# Sequence Changes in a Nanobody Against a Flavodoxin-like Domain-Containing Protein

The target was a flavodoxin-like domain-containing protein from Bacillota.

Target sequence: MIGIVYSSKTGNTQSLANSLNFMESKYCVSVEDAKDLEPVDLLCIGFWCDKGDCDDQMKQYLSTLRNQNVFLFGTAGFGKSKEYFEMILKNVQSHLDASNCVKGTWMCQGKMPLAIRAKFESNPEMLKNFDEALKHPNDKDVNSLIKSVNEVL

Starting nanobody, the binder, numbered sequentially along the chain: QVQLVETGGGLVQAGGSLRLSCVASGGTESIINQGWFRQAPGKERDFVAGITMKDGYIYYQDSVKGRFTISRDNAKNTVYLQMNSLKPEDTAVYYCKAADRRSAGSPTNRYVWGRGTLVTVSS

A model of the two together, with the target as the first chain:
Amino acid sequence: MIGIVYSSKTGNTQSLANSLNFMESKYCVSVEDAKDLEPVDLLCIGFWCDKGDCDDQMKQYLSTLRNQNVFLFGTAGFGKSKEYFEMILKNVQSHLDASNCVKGTWMCQGKMPLAIRAKFESNPEMLKNFDEALKHPNDKDVNSLIKSVNEVL
Amino acid sequence: QVQLVETGGGLVQAGGSLRLSCVASGGTESIINQGWFRQAPGKERDFVAGITMKDGYIYYQDSVKGRFTISRDNAKNTVYLQMNSLKPEDTAVYYCKAADRRSAGSPTNRYVWGRGTLVTVSS
């Protein structure tokens, strides 16, 4: 039986958590509600990229975990390279005590609010990345996430 | 709370089609996703297809991809499973499921199941 704890700013990570919850889970909750949760065989933890890492509330939550099998999944608005995602996942994993076991990791792009697009108009590469991220998450991302979690169950 | 009723099961020859319906009632605004599971004789209950209520994301078990289509009609609070190119190995009791957030104050998920509808595919 899995548990799902997520932090989400604009809904991207929450949408992925809701899709992952197609499988029965003990709980599927926002990190702000993650108190006194029952033990699970695999804890799936969803984050959004905040300055190359997870947000502060998620950092605090991760630091409390002991002797837990973990699967990390996340969204990022501007990066799309494998190397960029790997750097973020390394930073996020650094908040976990060594007693925990990371069974797998996964990331995709996530759409950003259209209101901030104008901030990137002077940078064509960033604008291209913004527009590409508008397509994510999507059904392919959902399928990839679910398969990745199933591989480590 | 939320209640689910499946209809549309029956006997069909291989290669045929059936459409299953799952009507939800009782506070359906709290449903975060719905799906179909099936249980063949002597086997564990298996996931078939799912759809999220807010974003409409869809996931299929590999063995049904391309043959089955999950869809919804929000006006009727109904989720459908269109089953085409049916095979004898699709024979099972098909169950509708909903994930419900109405357990406010408790983070524990609440899953609601229908009673199932039998689909028999003859060769």
């Amino acid at each position: 039986m899995i548990g799902i704890v997520y932090s989400s700013k604009t809904g991207n990570t929450q949408s992925l958590a809701n899709s992952l919850n197609f499988m029965e889970s003990k709980y599927c909750v926002s990190v702000e509600d993650a108190k006194d949760l029952e033990p699970v065989d695999l804890l799936c933890i969803g984050f959004w990229c905040d300055k190359g890492d997870c947000d502060d509330q998620m950092k605090q939550y991760l630091s409390t975990l002991r002797n837990q099998n973990v699967f990390l999944f996340g969204t990022a608005g501007f990066g799309k390279s494998k190397e960029y995602f790997e750097m973020i996942l390394k930073n996020v994993q650094s908040h976990l005590d060594a007693s925990n076991c990371v069974k797998g990791t996964w990331m995709c792009q996530g759409k950003m609010p259209l209101a901030i697009r104008a901030k990137f108009e002077s940078n064509p590469e960033m604008l291209k990345n913004f527009d590409e991220a508008l397509k994510h998450p999507n059904d392919k991302d959902v399928n990839s996430l679910i398969k990745s979690v199933n591989e480590v169950l | 709370q939320v209640q689910l009723v499946e209809t549309g099961g029956g006997l069909v020859q291989a290669g045929g089609s059936l459409r299953l319906s799952c009507v939800a009632s009782g506070g359906t605004e709290s449903i975060i996703n719905q799906g179909w599971f099936r249980q063949a004789p002597g086997k564990e209950r298996d996931f078939v297809a799912g759809i999220t209520m807010k974003d409409g994301y869809i996931y299929y078990q590999d063995s049904v991809k391309g043959r089955f289509t999950i869809s919804r009609d929000n006006a009727k609070n109904t989720v459908y499973l269109q089953m085409n190119s049916l095979k004898p190995e699709d024979t099972a009791v098909y169950y509708c499921k909903a994930a419900d957030r109405r357990s406010a104050g408790s983070p524990t998920n609440r899953y609601v199941w229908g009673r199932g509808t039998l689909v028999t595919v003859s060769s």

Every statement about binding here was inferred from computed structures; nothing was measured.

## 1. Y57A

The Y57A variant was predicted to bind the target far less tightly than the parent sequence, which at this point was the starting nanobody. Binder residue Y57 lies in CDR2. In the parent model it packed against target residues S15, P137, N138 and V142, and its side chain hydrogen-bonded to the backbone of P137. With alanine there, the model no longer gave a reliable placement on the target, so no new contacts could be read. Alanine is too small to cover the same surface, which probably contributed to the loss. The change was not kept.

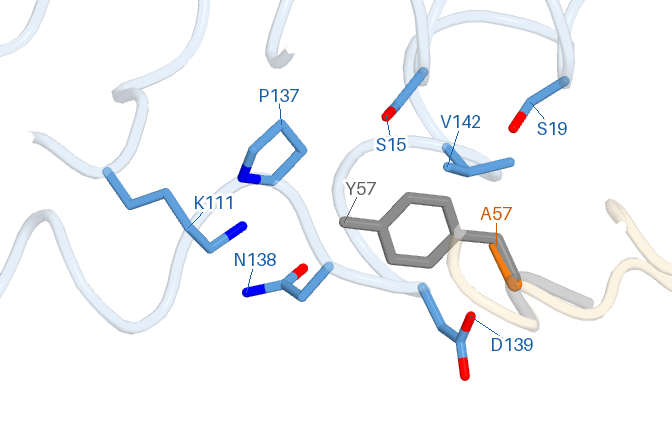
Close-up of Y57A laid onto the earlier design's pose, with the old side chain in gray, the new one in orange and target residues including S15, P137, N138 and V142 in blue. These views use one predicted model apiece and draw its polar contacts as dashes; a bond that most other predictions lack is treated as absent in the text.

## 2. Y59S/T108W

Y59S/T108W was examined next, and the predicted call was a large reduction in binding. Binder Y59, in CDR2, had packed on target residues F22, N143 and I146, a largely nonpolar patch between two helices. Binder T108, in CDR3, had made only marginal contact with target K26. Neither new side chain could be assigned dependable contacts, because the predicted complex lost its definition. Serine is small and polar, so it would be expected to cover F22 and I146 poorly, but the two changes were made together and their effects cannot be separated. The parent sequence stayed as it was.

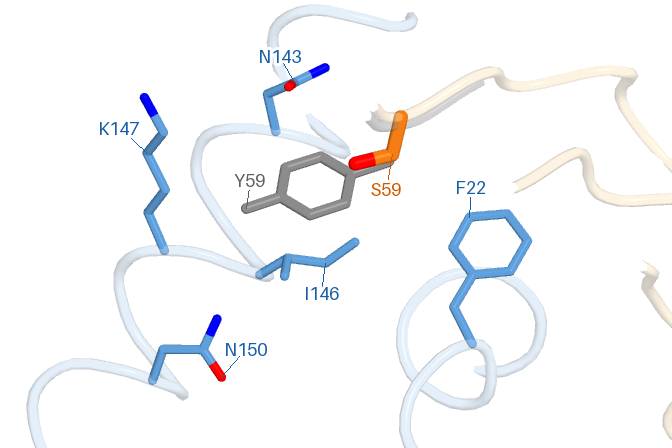
Close-up of Y59S laid onto the earlier design's pose, with target residues including F22, N143 and I146.

## 3. Y59H/K97V

Following Y59H/K97V, predicted binding to the target was greatly reduced. The first change again replaced the binder tyrosine that packed on target F22, N143 and I146. The second removed a CDR3 lysine whose side chain had hydrogen-bonded to the backbone of target F22. Valine cannot form that side-chain hydrogen bond, and histidine is smaller and more polar than tyrosine; either could have contributed. No trustworthy arrangement emerged from the model, and the pair does not show which change mattered more. Neither was carried forward.

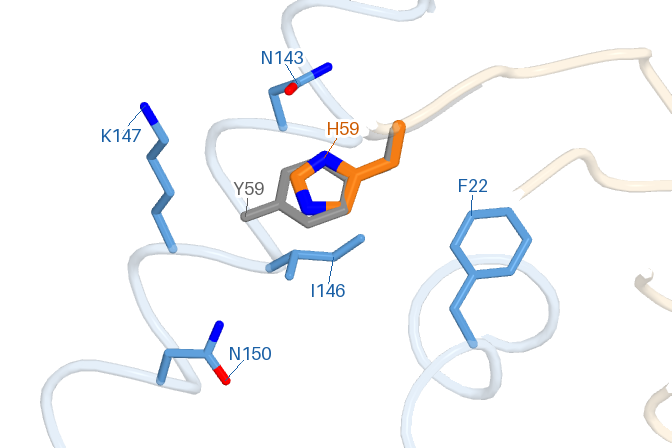
Close-up of Y59H, from the variant that also carried K97V, laid onto the earlier design's pose with target residues including F22, N143 and I146.

## 4. Y59H/K97L

The Y59H/K97L variant was expected to bind the target far less tightly than the parent sequence. It kept histidine at binder position 59 but placed leucine, rather than valine, at position 97. Leucine is larger than valine, yet it too lacks a side-chain group able to hydrogen-bond to the F22 backbone. The predicted interface was again too uncertain to interpret. Because Y59H was present in both pairs, the role of K97 remained unresolved. The parent sequence was unchanged.

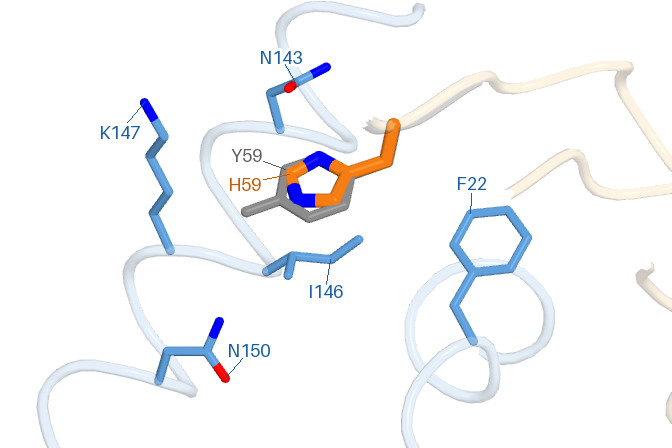
Close-up of Y59H, from the variant that also carried K97L, laid onto the earlier design's pose with target residues including F22, N143 and I146.

## 5. Y59T

Y59T was then considered alone, and the predicted call was a large reduction in binding. As a single change, it tied the loss directly to binder position 59. Threonine is much smaller than tyrosine and has no aromatic ring, so it probably left the surface formed by target F22, N143 and I146 underfilled. The model offered no convincing position for the variant, and the actual replacement contacts are therefore unknown. Tyrosine was retained.

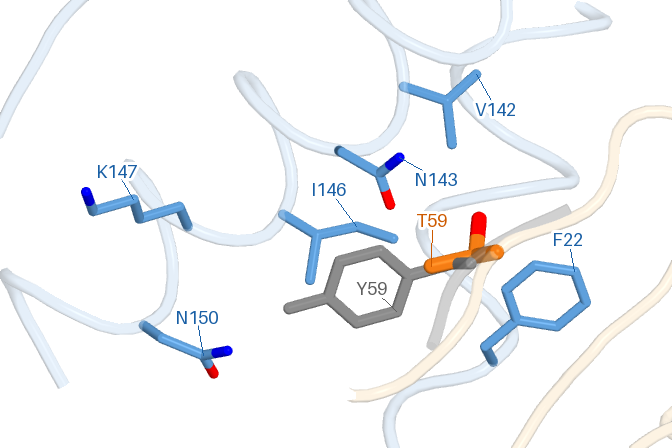
Close-up of Y59T, with target residues including F22, N143 and I146.

## 6. N109S

Following N109S, binding to the target was predicted to be greatly reduced. In the parent model, binder N109 in CDR3 hydrogen-bonded to the side chains of target N21 and S25 and to the backbone of S25, and it packed on target Y27. Serine is also polar but shorter, and it may not have reached these partners. That remains an inference, since the binding arrangement itself became unreliable. Asparagine was kept.

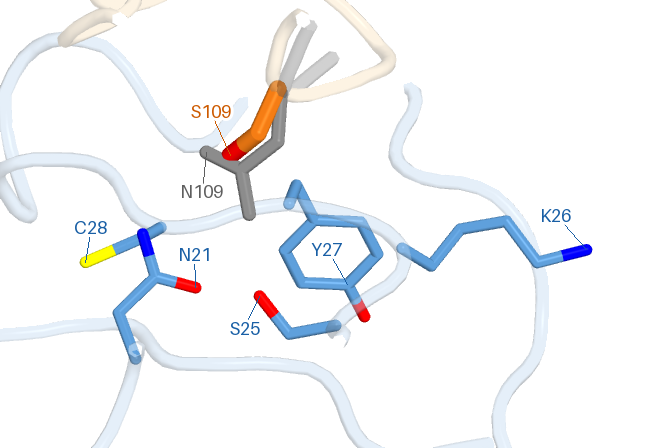
Close-up of N109S laid onto the earlier design's pose, with target residues including N21, S25 and Y27.

## 7. Y59W

The Y59W variant was predicted to bind the target far less tightly than the parent sequence. Tryptophan is aromatic, as tyrosine is, so loss of aromatic character cannot account for this result. It is also bulkier, and the space beside target F22, N143 and I146 may not have accommodated it. No stable set of contacts was predicted that could test this idea. Tyrosine again remained at binder position 59.

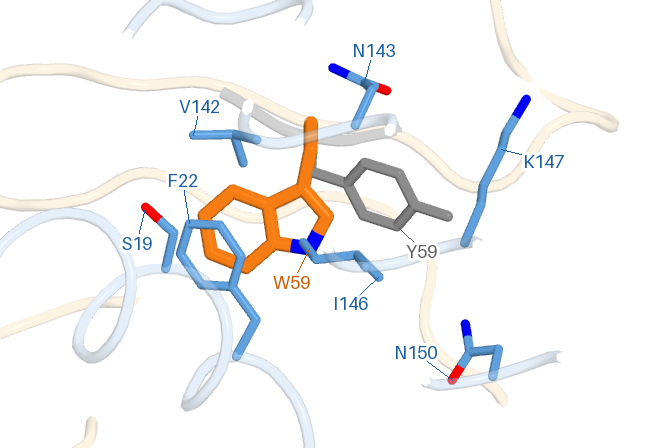
Close-up of Y59W laid onto the earlier design's pose, with target residues including F22, N143 and I146.

## 8. N33T

N33T was considered next, and the predicted call was enhanced binding. Binder N33, in CDR1, had hydrogen-bonded to the backbone of target N18 and packed on target F22. Threonine kept the packing but lost the hydrogen bond. Elsewhere, binder Y111 gained packing on target S25, while binder K97 lost its hydrogen bond to the F22 backbone. These contacts do not fully explain the gain; threonine's smaller, less polar side chain may simply have suited the space beside F22. N33T was carried into the parent sequence.

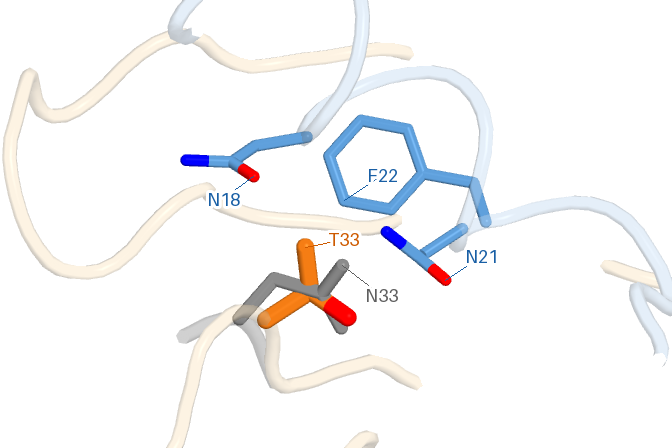
Close-up of N33T, with target residues N18, N21 and F22.

## 9. Y59L/N109D

Following Y59L/N109D, made in the N33T parent, binding to the target was predicted to be greatly reduced. Leucine at binder position 59 still packed on target F22, N143 and I146. Aspartate at position 109, however, had no consistent target contact, whereas N109 had hydrogen-bonded to target N21 and S25 and packed on Y27. The negative charge of aspartate may have been poorly accommodated there, but the paired changes do not prove that it caused the loss. Neither was retained.

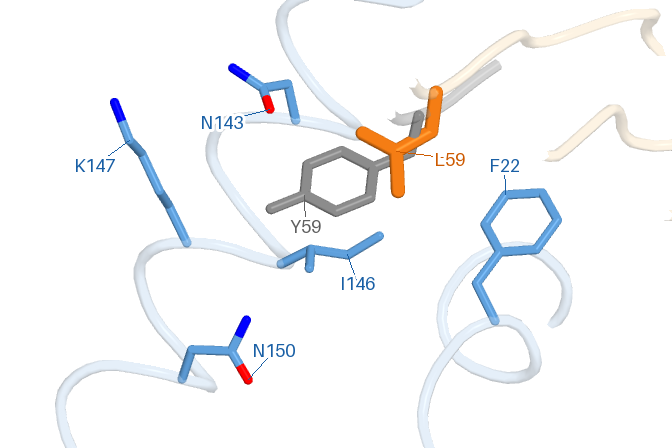
Close-up of Y59L, from the variant that also carried N109D, with target residues including F22, N143 and I146.

## 10. Y57L

The Y57L variant was predicted to bind the target more tightly than the parent sequence. Leucine kept the packing on target S15, N138 and V142 but gave up both the contact with P137 and the hydrogen bond to its backbone. Binder K97 gained a salt bridge with target E24, while Y111 lost its packing on S25. Beside the result for Y57A, this suggests that nonpolar bulk at position 57 mattered more than tyrosine's hydroxyl. Y57L joined N33T in the parent sequence.

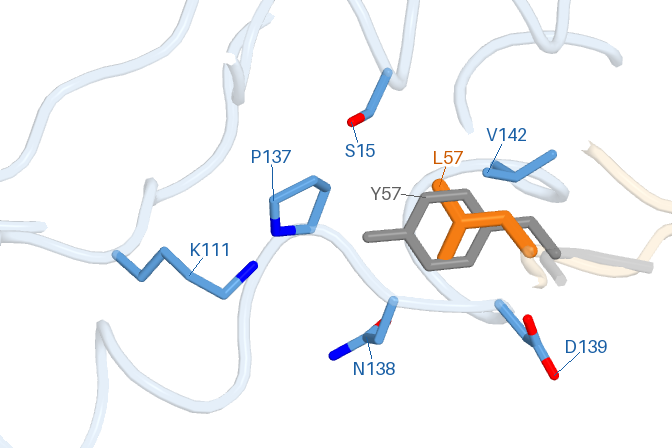
Close-up of Y57L, with target residues including S15, P137, N138 and V142.

## 11. Y111E

Y111E was examined in this parent, and the predicted call was reduced binding. Binder Y111, in CDR3, had packed on target E24 and hydrogen-bonded to both the side chain and the backbone of target S25. Glutamate lost these contacts and brought a second negative charge close to E24, so repulsion is a likely reason for the result. The salt bridge between binder K97 and E24 was also lost, although K97 gained a hydrogen bond to the backbone of target N21. Tyrosine was kept.

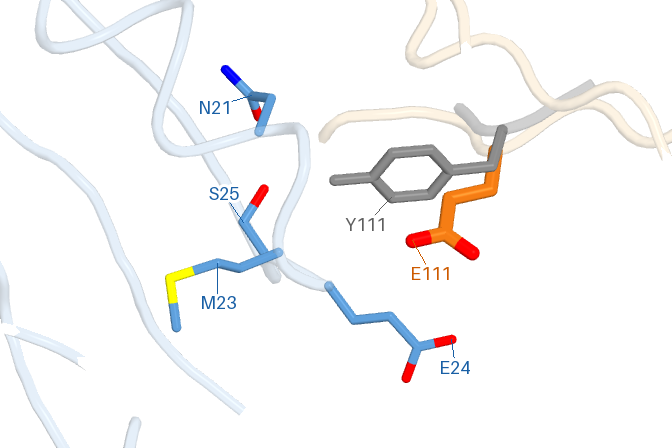
Close-up of Y111E, with target residues N21, M23, E24 and S25.

## 12. I32L

Following I32L, binding to the target was predicted to be reduced. Binder I32, in CDR1, had packed on target N18; leucine made only slight contact with N18 and N21. The two side chains are similar in size and equally nonpolar, so the difference probably lay in their shape, isoleucine being branched closer to the backbone. The parent sequence kept isoleucine.

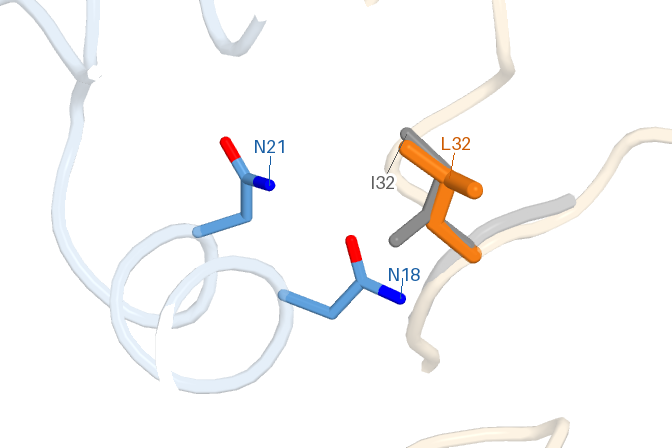
Close-up of I32L, with target residues N18 and N21.

## 13. Q34W/G50L

The Q34W/G50L variant was expected to bind the target less tightly than the parent sequence. Binder Q34 in CDR1 and G50 in CDR2 had both sat at the edge of target F22. Tryptophan added little contact, while leucine packed on F22. Binder F37 also gained packing on F22, F47 gained packing on target M23, and T33 hydrogen-bonded to the N18 backbone. Against these gains, binder T52 and Y59 lost packing on F22, and L57 lost packing on S15. The added bulk may have displaced neighbors that already fitted well. Neither change was retained.

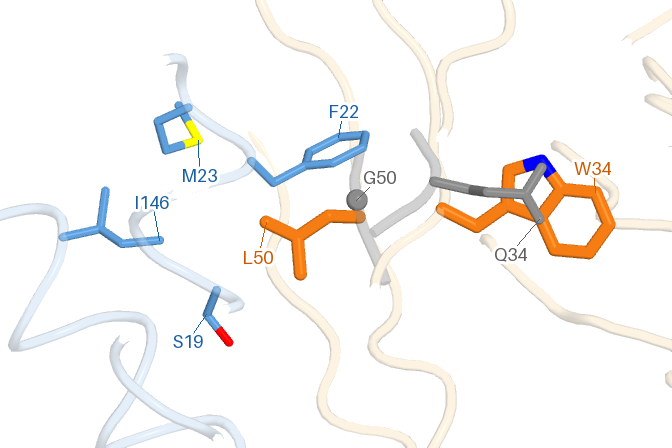
Close-up of G50L and Q34W, with target residues S19, F22, M23 and I146.

## 14. I32Y/T108S

I32Y/T108S was considered next, and the predicted call was essentially no change in binding. Tyrosine at binder position 32 packed on target N18, N21 and C28 and hydrogen-bonded to N21, a broader contact than isoleucine had made. Serine at position 108 remained peripheral, near target K26 and E38. Binder K97 exchanged its salt bridge with E24 for a hydrogen bond to the F22 backbone, which may have offset the gains. The parent sequence was left unaltered.

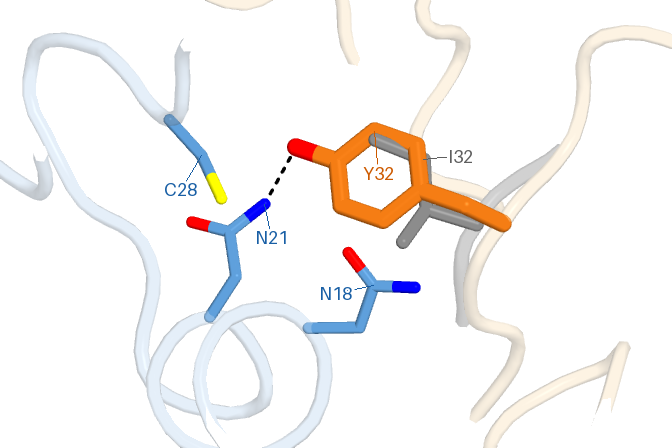
Close-up of I32Y, from the variant that also carried T108S, with target residues N18, N21 and C28.

## 15. T108Y/N109L

Following T108Y/N109L, binding to the target was predicted to be enhanced. Tyrosine at binder position 108 packed on target K26, Y27 and E38 and hydrogen-bonded to the backbone of E38, where threonine had made only marginal contact. Leucine at position 109 lost asparagine's side-chain hydrogen bonds to N21 and S25 and its packing on Y27, but it packed on N21 and kept a backbone-to-backbone hydrogen bond with K26. Nearby, binder R101 and P107 gained hydrogen bonds to the C28 backbone, and P107 packed on V29. Tyrosine's larger surface probably helped, though the pair does not isolate its effect. Both changes were carried forward.

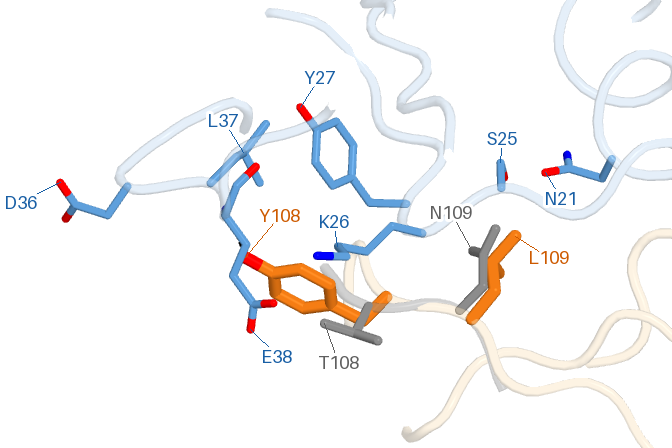
Close-up of N109L and T108Y, with target residues including N21, K26, Y27 and E38.

## Final design and what this target wants from a binder

The overall best design carried N33T, Y57L, T108Y and N109L, and was predicted to bind far better than the starting nanobody.

Final binder sequence: QVQLVETGGGLVQAGGSLRLSCVASGGTESIITQGWFRQAPGKERDFVAGITMKDGLIYYQDSVKGRFTISRDNAKNTVYLQMNSLKPEDTAVYYCKAADRRSAGSPYLRYVWGRGTLVTVSS

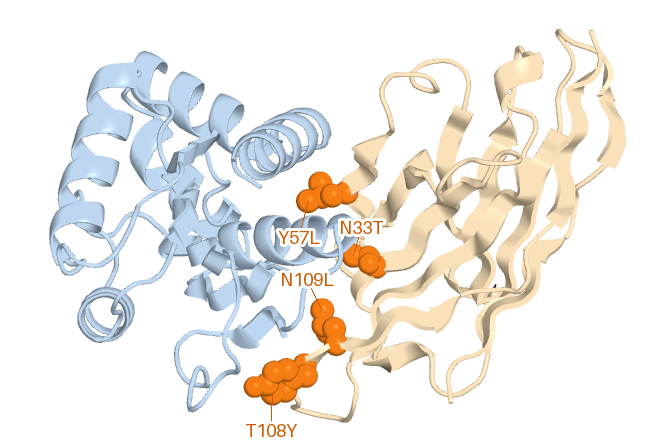
The whole final complex, with the target in pale blue, the binder in pale orange and the side chains that differ from the start as orange spheres.

The predictions favored a binder that covers target F22 and the neighboring helix while CDR3 lies along the segment from E24 to V29. Binder position 59 was the most demanding: tyrosine suited F22, N143 and I146, whereas threonine and tryptophan each failed alone. Serine, histidine and leucine appeared only in losing pairs. Position 57 favored a sizable nonpolar side chain, with leucine preferred to tyrosine and alanine far too small.

In CDR1, threonine was preferred to asparagine at position 33, and isoleucine to leucine at position 32. Tyrosine at 32 held its ground alongside T108S. In CDR3, tyrosine at 108 with leucine at 109 was favored as a pair. Serine at 109 was poor, and aspartate there was doubtful because it was tested only with Y59L.

Charge should complement the target. Lysine at 97 could pair with target E24, although its own importance was never isolated, and an acid at 111 was unfavorable beside that same glutamate. The modelled salt bridge between binder D62 and target K147 is worth preserving, though it was not tested. Finally, the predictions advise against adding large side chains at 34 and 50 together, where new contacts with F22 came at the expense of established ones.